Minibinder design against an EthD domain-containing protein

The target was an EthD domain-containing protein from leotiomyceta.

Target sequence: MATERQLVCLTILSYRRAEISEQSYRDYMLNTHAPLVGKLLEKYGVLQWTMSHNTSMTRPMTDALHDEQFIYTADYHSVVQFVLPDIECFAKMQEDPFYVDNIKPDHERFADTEKSKFMVGYYTKLMEDGQFLWPVAG

Starting binder sequence: SALLYALTEAAEEATGRDIESNPAFRERFDAIAELDEAIDEAFKSGDIDLEEYLQLLVELNQLQFDFVEEYKQ

Backbone model:
């Protein structure tokens, strides 16, 4: 039976805690939080995990793109994305005792979780390593 | 700490060795765990602020990684 793989992408839009610098925020997320979480993401079948940090160094790059269709910018400090075969993979991970006891509390060390937003969408890869992937695999 | 335990278990899986039973490893493991606790206490008591706390945890993670890597060799 042919099963079409319908990947989803969980996106988390976040702000750093006011008490910390943008450097400490990014450094902690990449060098302490990520190693804490990574093996659990493997265990639950996460296919891709990426972080994009909006910093004082990248804001001029954003500002350089303004035109009549790119009028407003977002002010999140980071965008984190997970690509999954099924959103239930992530939901099951959230029930894991290691997640509950270690990962969830770690979010409070660096993120202003009251301001965080999230969404789930369908994931389609159209470009990889400079190569256009059309027609869509399917 | 949870990270130090996770790194140690990953190293034992990768090498097939019983690293935890080495007394020298054990002594340093305990010292690093005490350092982690001391950093947490300094933050909870107000001796260091959140910025300093996170910077120290990043450094501690590097120390934990380097320590466990030494025993994978």
């Amino acid at each position: 039976m042919a099963t079409e793989r319908q990947l989803v992408c969980l996106t988390i839009l976040s702000y750093r805690r006011a008490e910390i610098s943008e450097q400490s925020y990014r450094d902690y997320m990449l060098n302490t939080h990520a190693p804490l979480v990574g093996k659990l993401l493997e265990k639950y079948g996460v296919l891709q995990w990426t972080m994009s940090h909006n910093t004082s160094m990248t804001r001029p790059m954003t500002d350089a793109l303004h035109d009549e269709q790119f009028i407003y910018t977002a002010d999140y400090h980071s965008v984190v994305q997970f690509v999954l075969p099924d959103i239930e993979c992530f939901a099951k991970m959230q029930e894991d005792p290691f997640y509950v006891d270690n990962i969830k509390p770690d979010h409070e060390r660096f993120a202003d979780t009251e301001k965080s937003k999230f969404m789930v969408g369908y994931y389609t890869k159209l470009m990889e390593d400079g190569q256009f992937l059309w027609p869509v695999a399917g | 700490s949870a990270l130090l335990y996770a790194l140690t278990e990953a190293a034992e899986e990768a090498t097939g060795r019983d690293i935890e039973s080495n007394p020298a490893f054990r002594e340093r493991f305990d010292a690093i765990a005490e350092l982690d606790e001391a950093i947490d206490e300094a933050f909870k008591s107000g001796d260091i602020d959140l910025e300093e706390y996170l910077q120290l945890l990043v450094e501690l993670n590097q120390l934990q990684f380097d320590f466990v890597e030494e025993y994978k060799q």

All structures and binding outcomes described here were predicted by computation, and none came from an experiment.

Design 1. Leu50Val and Val58Pro changed the binder's third helix, where Leu50 had rested against target Arg17, Glu19 and Ile20, and Val58 against target Asp27 and Tyr28. Predicted binding was far worse than that of the parent sequence, at this point the starting binder. The variant could not be placed reliably on the target. Proline lacks the backbone NH that a helix needs and may have distorted this one, though the shorter valine could also have contributed.

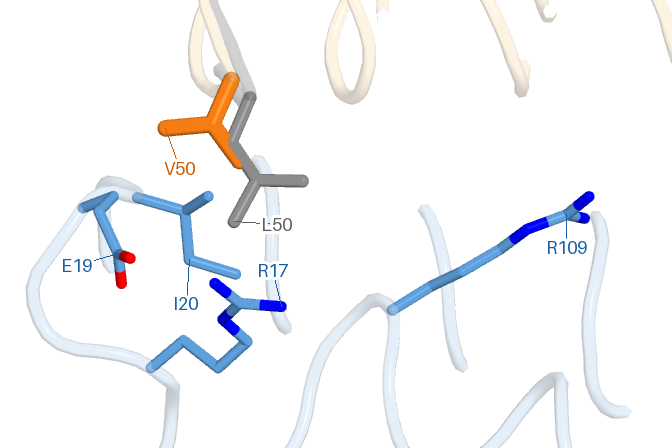
Leu50Val overlaid on the parent's pose near target Arg17, Glu19, Ile20 and Arg109, with the old side chain gray, the new one orange and target residues blue. Here and below, any dashes link polar atoms that lie close in one sampled model; only those that persist from model to model count as bonds in the text.

Design 2. Glu51Asp and Leu57Ala shortened two binder side chains. Glu51 had hydrogen-bonded to target Ser21 and Ser24, while Leu57 had touched target Tyr28 and Arg109. Modelled binding strength seemed lower than for the parent sequence, which was kept. Asp51 preserved the hydrogen bonds, but Ala57 reached only Tyr28. Lost packing against Arg109 was a plausible cost, although the two mutations could not be separated.

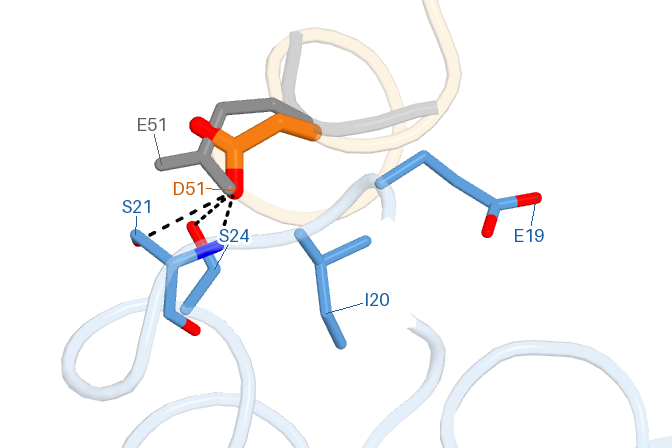
Glu51Asp beside target Glu19, Ile20, Ser21 and Ser24.

Design 3. Glu51Asp was paired with Leu54Lys. Binder Glu51 had bonded to the two target serines, and Leu54 had nestled among target Ile20, Tyr28, Arg109 and Phe110. Binding was expected to fall sharply relative to the parent sequence, and the pair was dropped. No dependable complex emerged. Lysine probably suited this site poorly, since it would bring a positive charge into largely nonpolar surroundings beside an arginine.

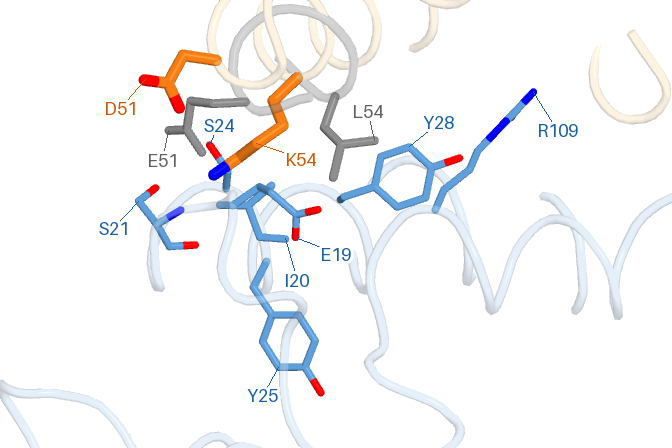
Leu54Lys and Glu51Asp overlaid on the parent's pose, with target Glu19, Ile20, Ser21, Ser24, Tyr25, Tyr28 and Arg109.

Design 4. Glu51Asn removed the charge from the binder's partner for target Ser21 and Ser24, and Leu57Phe replaced the leucine lying against target Tyr28 and Arg109. Computed binding was much worse than that of the parent sequence, so neither was retained. The binder's position was left uncertain. A rigid ring may have been too bulky at position 57, and an amide may have served the serines less well than a carboxylate.

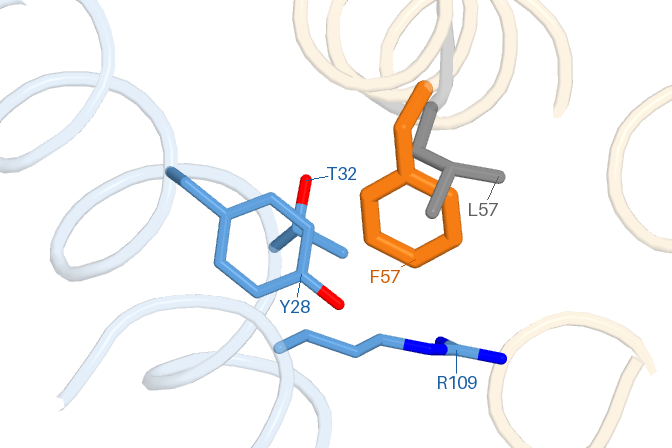
Leu57Phe overlaid on the parent's pose, with target Tyr28, Thr32 and Arg109.

Design 5. Glu51Leu and Tyr53Met replaced two hydrogen-bonding residues of the binder. Glu51 had engaged target Ser21 and Ser24, and Tyr53 had both bonded to and leaned on target Arg109. Predicted binding strength appeared far lower than for the parent sequence, which stood. No trustworthy arrangement was found, perhaps because neither nonpolar replacement could reproduce the original hydrogen bonds.

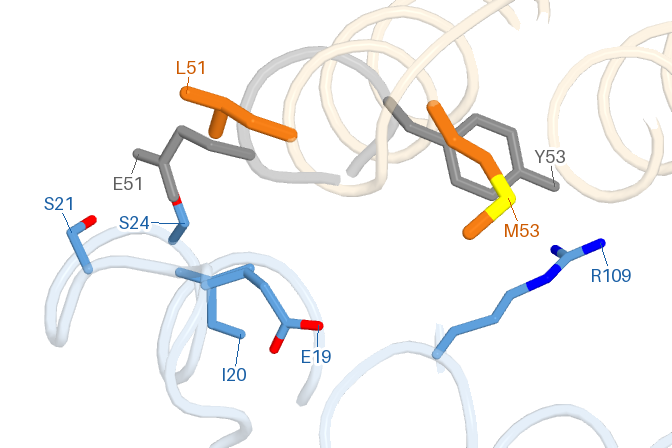
Glu51Leu and Tyr53Met near target Glu19, Ile20, Ser21, Ser24 and Arg109.

Design 6. Gln55Phe and Leu57Tyr added two aromatic rings to the binder. Gln55 had hydrogen-bonded to target Ser24, and Leu57 had contacted target Tyr28 and Arg109. Binding was expected to decrease steeply from that of the parent sequence, and both were discarded. The model settled on no credible placement. Phenylalanine could not supply the bond to Ser24, and a ring at position 57 may again have been crowded.

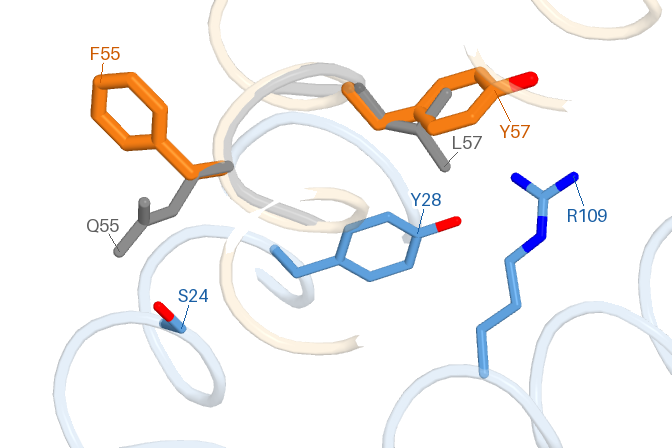
Leu57Tyr and Gln55Phe with target Ser24, Tyr28 and Arg109.

Design 7. Ala6Leu lay in the binder's first helix and Ile19Phe in a binder loop, and neither original residue had touched the target consistently. Predicted binding was better than that of the parent sequence, and both mutations were carried forward. Leu6 reached target Leu36 and Phe98, whereas Phe19 made no lasting contact. Covering that hydrophobic patch was the likelier explanation, though an indirect effect of Phe19 could not be excluded.

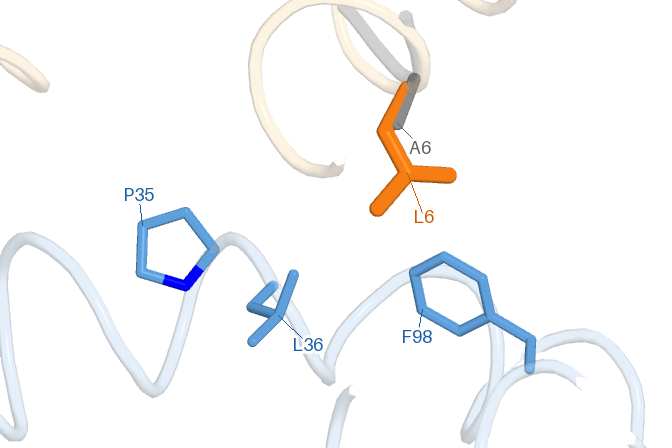
Ala6Leu beside target Pro35, Leu36 and Phe98.

Design 8. Leu6Phe enlarged the binder residue touching target Leu36 and Phe98, while Glu51Asp shortened the one bonded to target Ser21 and Ser24. Computed binding strength seemed far below that of the parent sequence, which remained design 7. Phe6 left the hydrophobic patch for target Lys39, and binder Tyr53 lost its packing against target Arg109. Asp51 still bonded to both serines, so a poor fit of the ring was a reasonable, if unproven, cause.

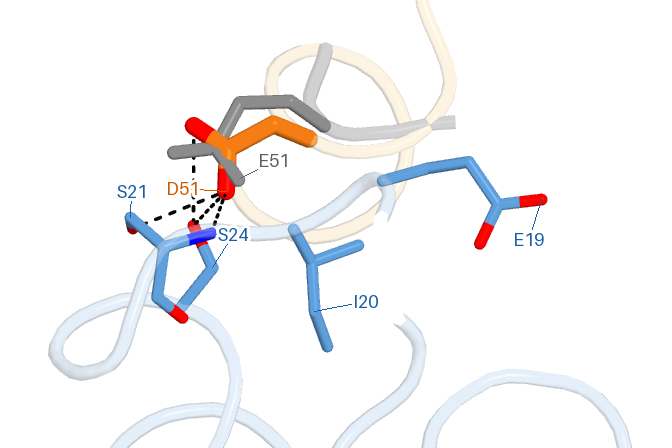
Glu51Asp with target Glu19, Ile20, Ser21 and Ser24.

Design 9. Ala2His and Leu54Trp enlarged two binder residues. Ala2 had sat against target Phe98 and Asn102, and Leu54 among target Ile20, Tyr28, Arg109 and Phe110. Binding was predicted to drop greatly relative to the parent sequence, and the variant was set aside. Its placement was unreliable. Tryptophan probably overfilled a space that accommodated leucine, and histidine may have added crowding at the first helix.

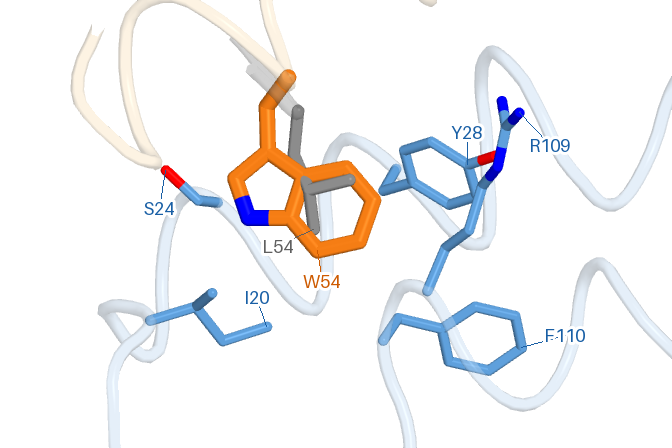
Leu54Trp among target Ile20, Ser24, Tyr28, Arg109 and Phe110.

Design 10. Glu51Ala trimmed the binder side chain bonded to target Ser21 and Ser24, and Leu57Phe enlarged the one against target Tyr28 and Arg109. Modelled binding was far worse than that of the parent sequence, which was unchanged. No convincing complex formed. The result echoed designs 4 and 6, but each had combined a ring at position 57 with the alteration of a serine-binding residue, so either could have been responsible.

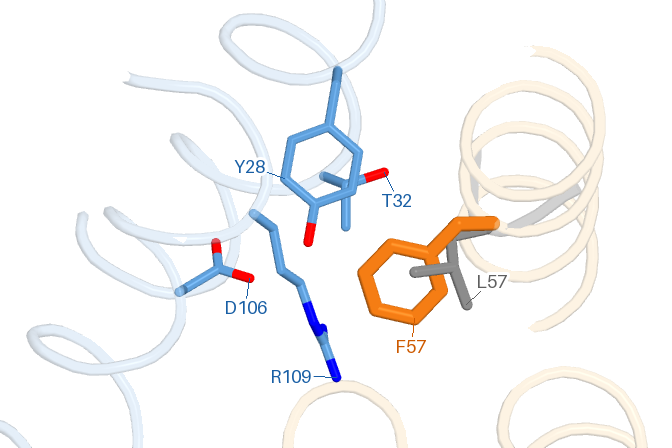
Leu57Phe overlaid on the parent's pose, with target Tyr28, Thr32, Asp106 and Arg109.

Design 11. Ala2Thr altered the binder's contact with target Phe98 and Asn102, and Leu54Phe its contact with target Ile20, Tyr28, Arg109 and Phe110. Predicted binding strength looked much lower than for the parent sequence, and neither was adopted. The binder had no well-defined position. Phenylalanine preserved hydrophobicity, which suggested that shape also mattered at position 54, although threonine, a weaker helix former than alanine, may have shared the blame.

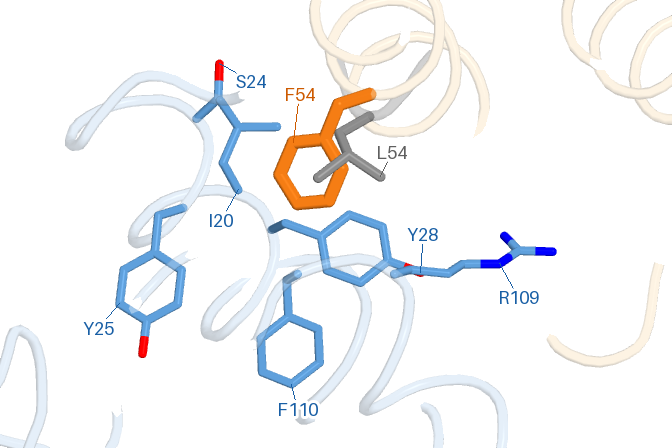
Leu54Phe among target Ile20, Ser24, Tyr25, Tyr28, Arg109 and Phe110.

Design 12. Leu50Phe and Leu54Ala changed neighboring turns of the binder's third helix. Leu50 had met target Arg17, Glu19 and Ile20, and Leu54 had met target Ile20, Tyr28, Arg109 and Phe110. Binding was expected to decrease greatly, so the parent sequence stayed. The complex could not be modelled with confidence. Alanine probably left a cavity that a larger residue one turn away could not fill.

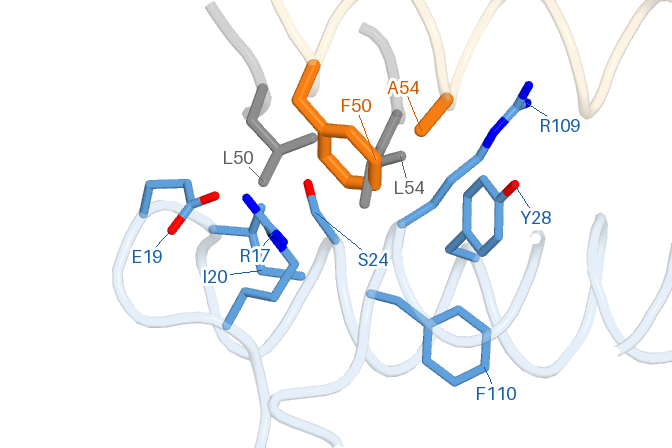
Leu50Phe and Leu54Ala with target Arg17, Glu19, Ile20, Ser24, Tyr28, Arg109 and Phe110.

Design 13. Leu50Asp and Glu51Asp placed adjacent aspartates in the binder. Leu50 had touched target Arg17, Glu19 and Ile20, and Glu51 had bonded to target Ser21 and Ser24. Computed binding was worse than that of the parent sequence, and both were left behind. Asp50 formed a salt bridge with Arg17 but lost Ile20, Asp51 kept the hydrogen bonds, and binder Tyr53 no longer lay against target Arg109. The new charge pair apparently did not repay the lost packing.

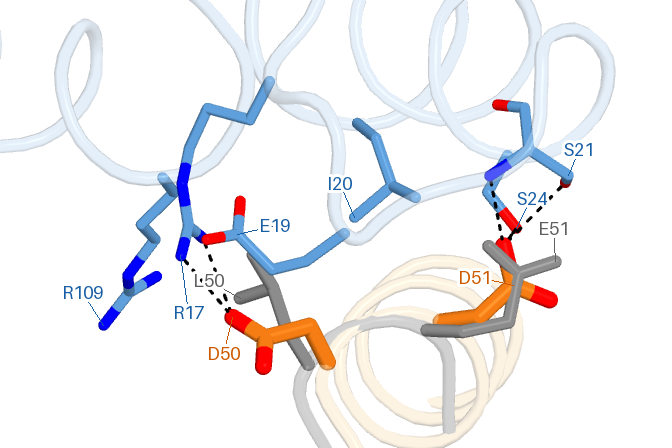
Glu51Asp and Leu50Asp with target Arg17, Glu19, Ile20, Ser21, Ser24 and Arg109.

Design 14. Leu7Tyr, in the binder's first helix, and Gln62Phe, in its third, replaced residues with no persistent target contact. Predicted binding strength seemed higher than for the parent sequence, and this variant became the new parent. Tyr7 met target Pro35, Phe62 met target Asn31, and binder Leu3 gained contact with target Thr32. Aromatic rings lie well against proline rings and amides, so either or both may have helped by widening the interface.

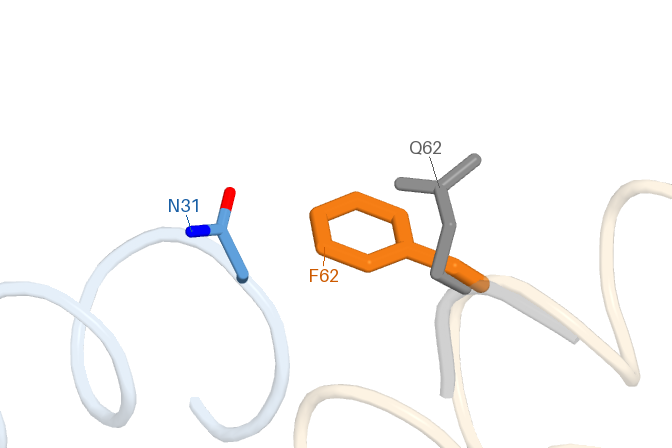
Gln62Phe beside target Asn31.

Design 15. Asn61Ser and Gln64Thr changed the binder's third helix, where Asn61 had hydrogen-bonded to the backbone of target Asn31 and Gln64 had made no regular contact. Binding was expected to increase relative to the parent sequence, and both mutations were kept. Ser61 touched and hydrogen-bonded to target Thr32, while Thr64 stayed clear. Binder Tyr7 gained a bond to the backbone of target Pro35, and binder Phe65 settled against that proline, though Leu3 lost its Thr32 contact. The smaller serine may have allowed a closer fit, but its effect was not isolated.

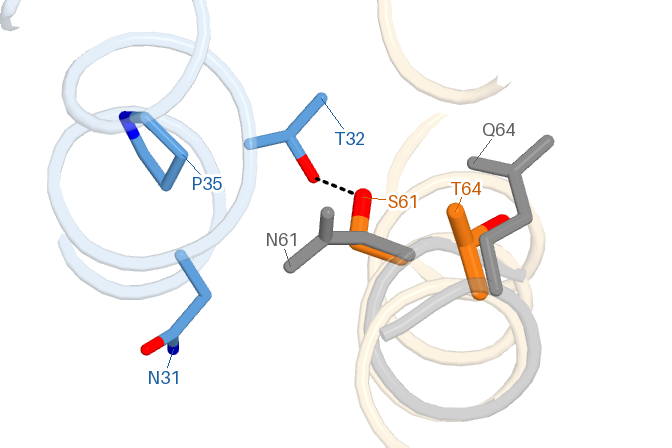
Asn61Ser and Gln64Thr near target Asn31, Thr32 and Pro35.

Design 16. Ser61Gln lengthened the binder residue bonded to target Thr32, and Phe65Tyr added a hydroxyl to the ring against target Pro35. Predicted binding was worse than that of the parent sequence, and neither was kept. Gln61 touched target Asn31 instead, and Tyr65 made no stable contact. Binder Tyr7 lost target Pro35 and Val58 lost target Asp27, although Leu3 regained target Thr32. The extra bulk may have pushed this end of the interface apart.

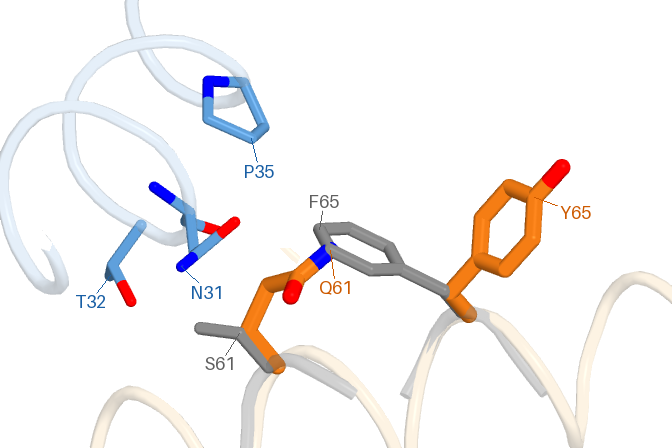
Ser61Gln and Phe65Tyr near target Asn31, Thr32 and Pro35.

The best overall was design 15, carrying Ala6Leu, Leu7Tyr, Ile19Phe, Asn61Ser, Gln62Phe and Gln64Thr. Its interface was modelled with confidence, and its predicted binding was far better than that of the starting binder.

Final binder sequence: SALLYLYTEAAEEATGRDFESNPAFRERFDAIAELDEAIDEAFKSGDIDLEEYLQLLVELSFLTFDFVEEYKQ

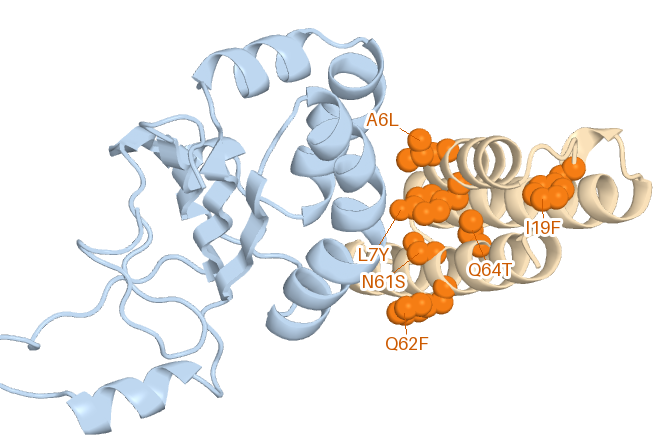
The final complex, with the target pale blue, the binder pale orange and side chains that differ from the start as orange spheres.

Since mutations always came in pairs, preferences at single positions remained inferences. The predictions favored a core of medium-sized aliphatic residues on the binder's third helix: Leu54 among target Ile20, Tyr28, Arg109 and Phe110, flanked by Leu50, Leu57 and Val58. They also favored keeping the binder's hydrogen-bonding groups, with Glu51 at target Ser21 and Ser24, Gln55 at target Ser24, and Tyr53 at target Arg109.

Predicted gains came around this core. They accompanied binder Leu6 on target Leu36 and Phe98, aromatic Tyr7 and Phe62 on target Pro35 and Asn31, and a small hydroxyl-bearing Ser61 at target Thr32, with binder Leu3 and Phe65 also covering Pro35. The predictions argued against rings at binder positions 6, 50, 54 and 57, charge at 50 or 54, shrinking the core leucines, removing the hydrogen-bonding groups, added bulk at 61 and 65, and proline within the third helix.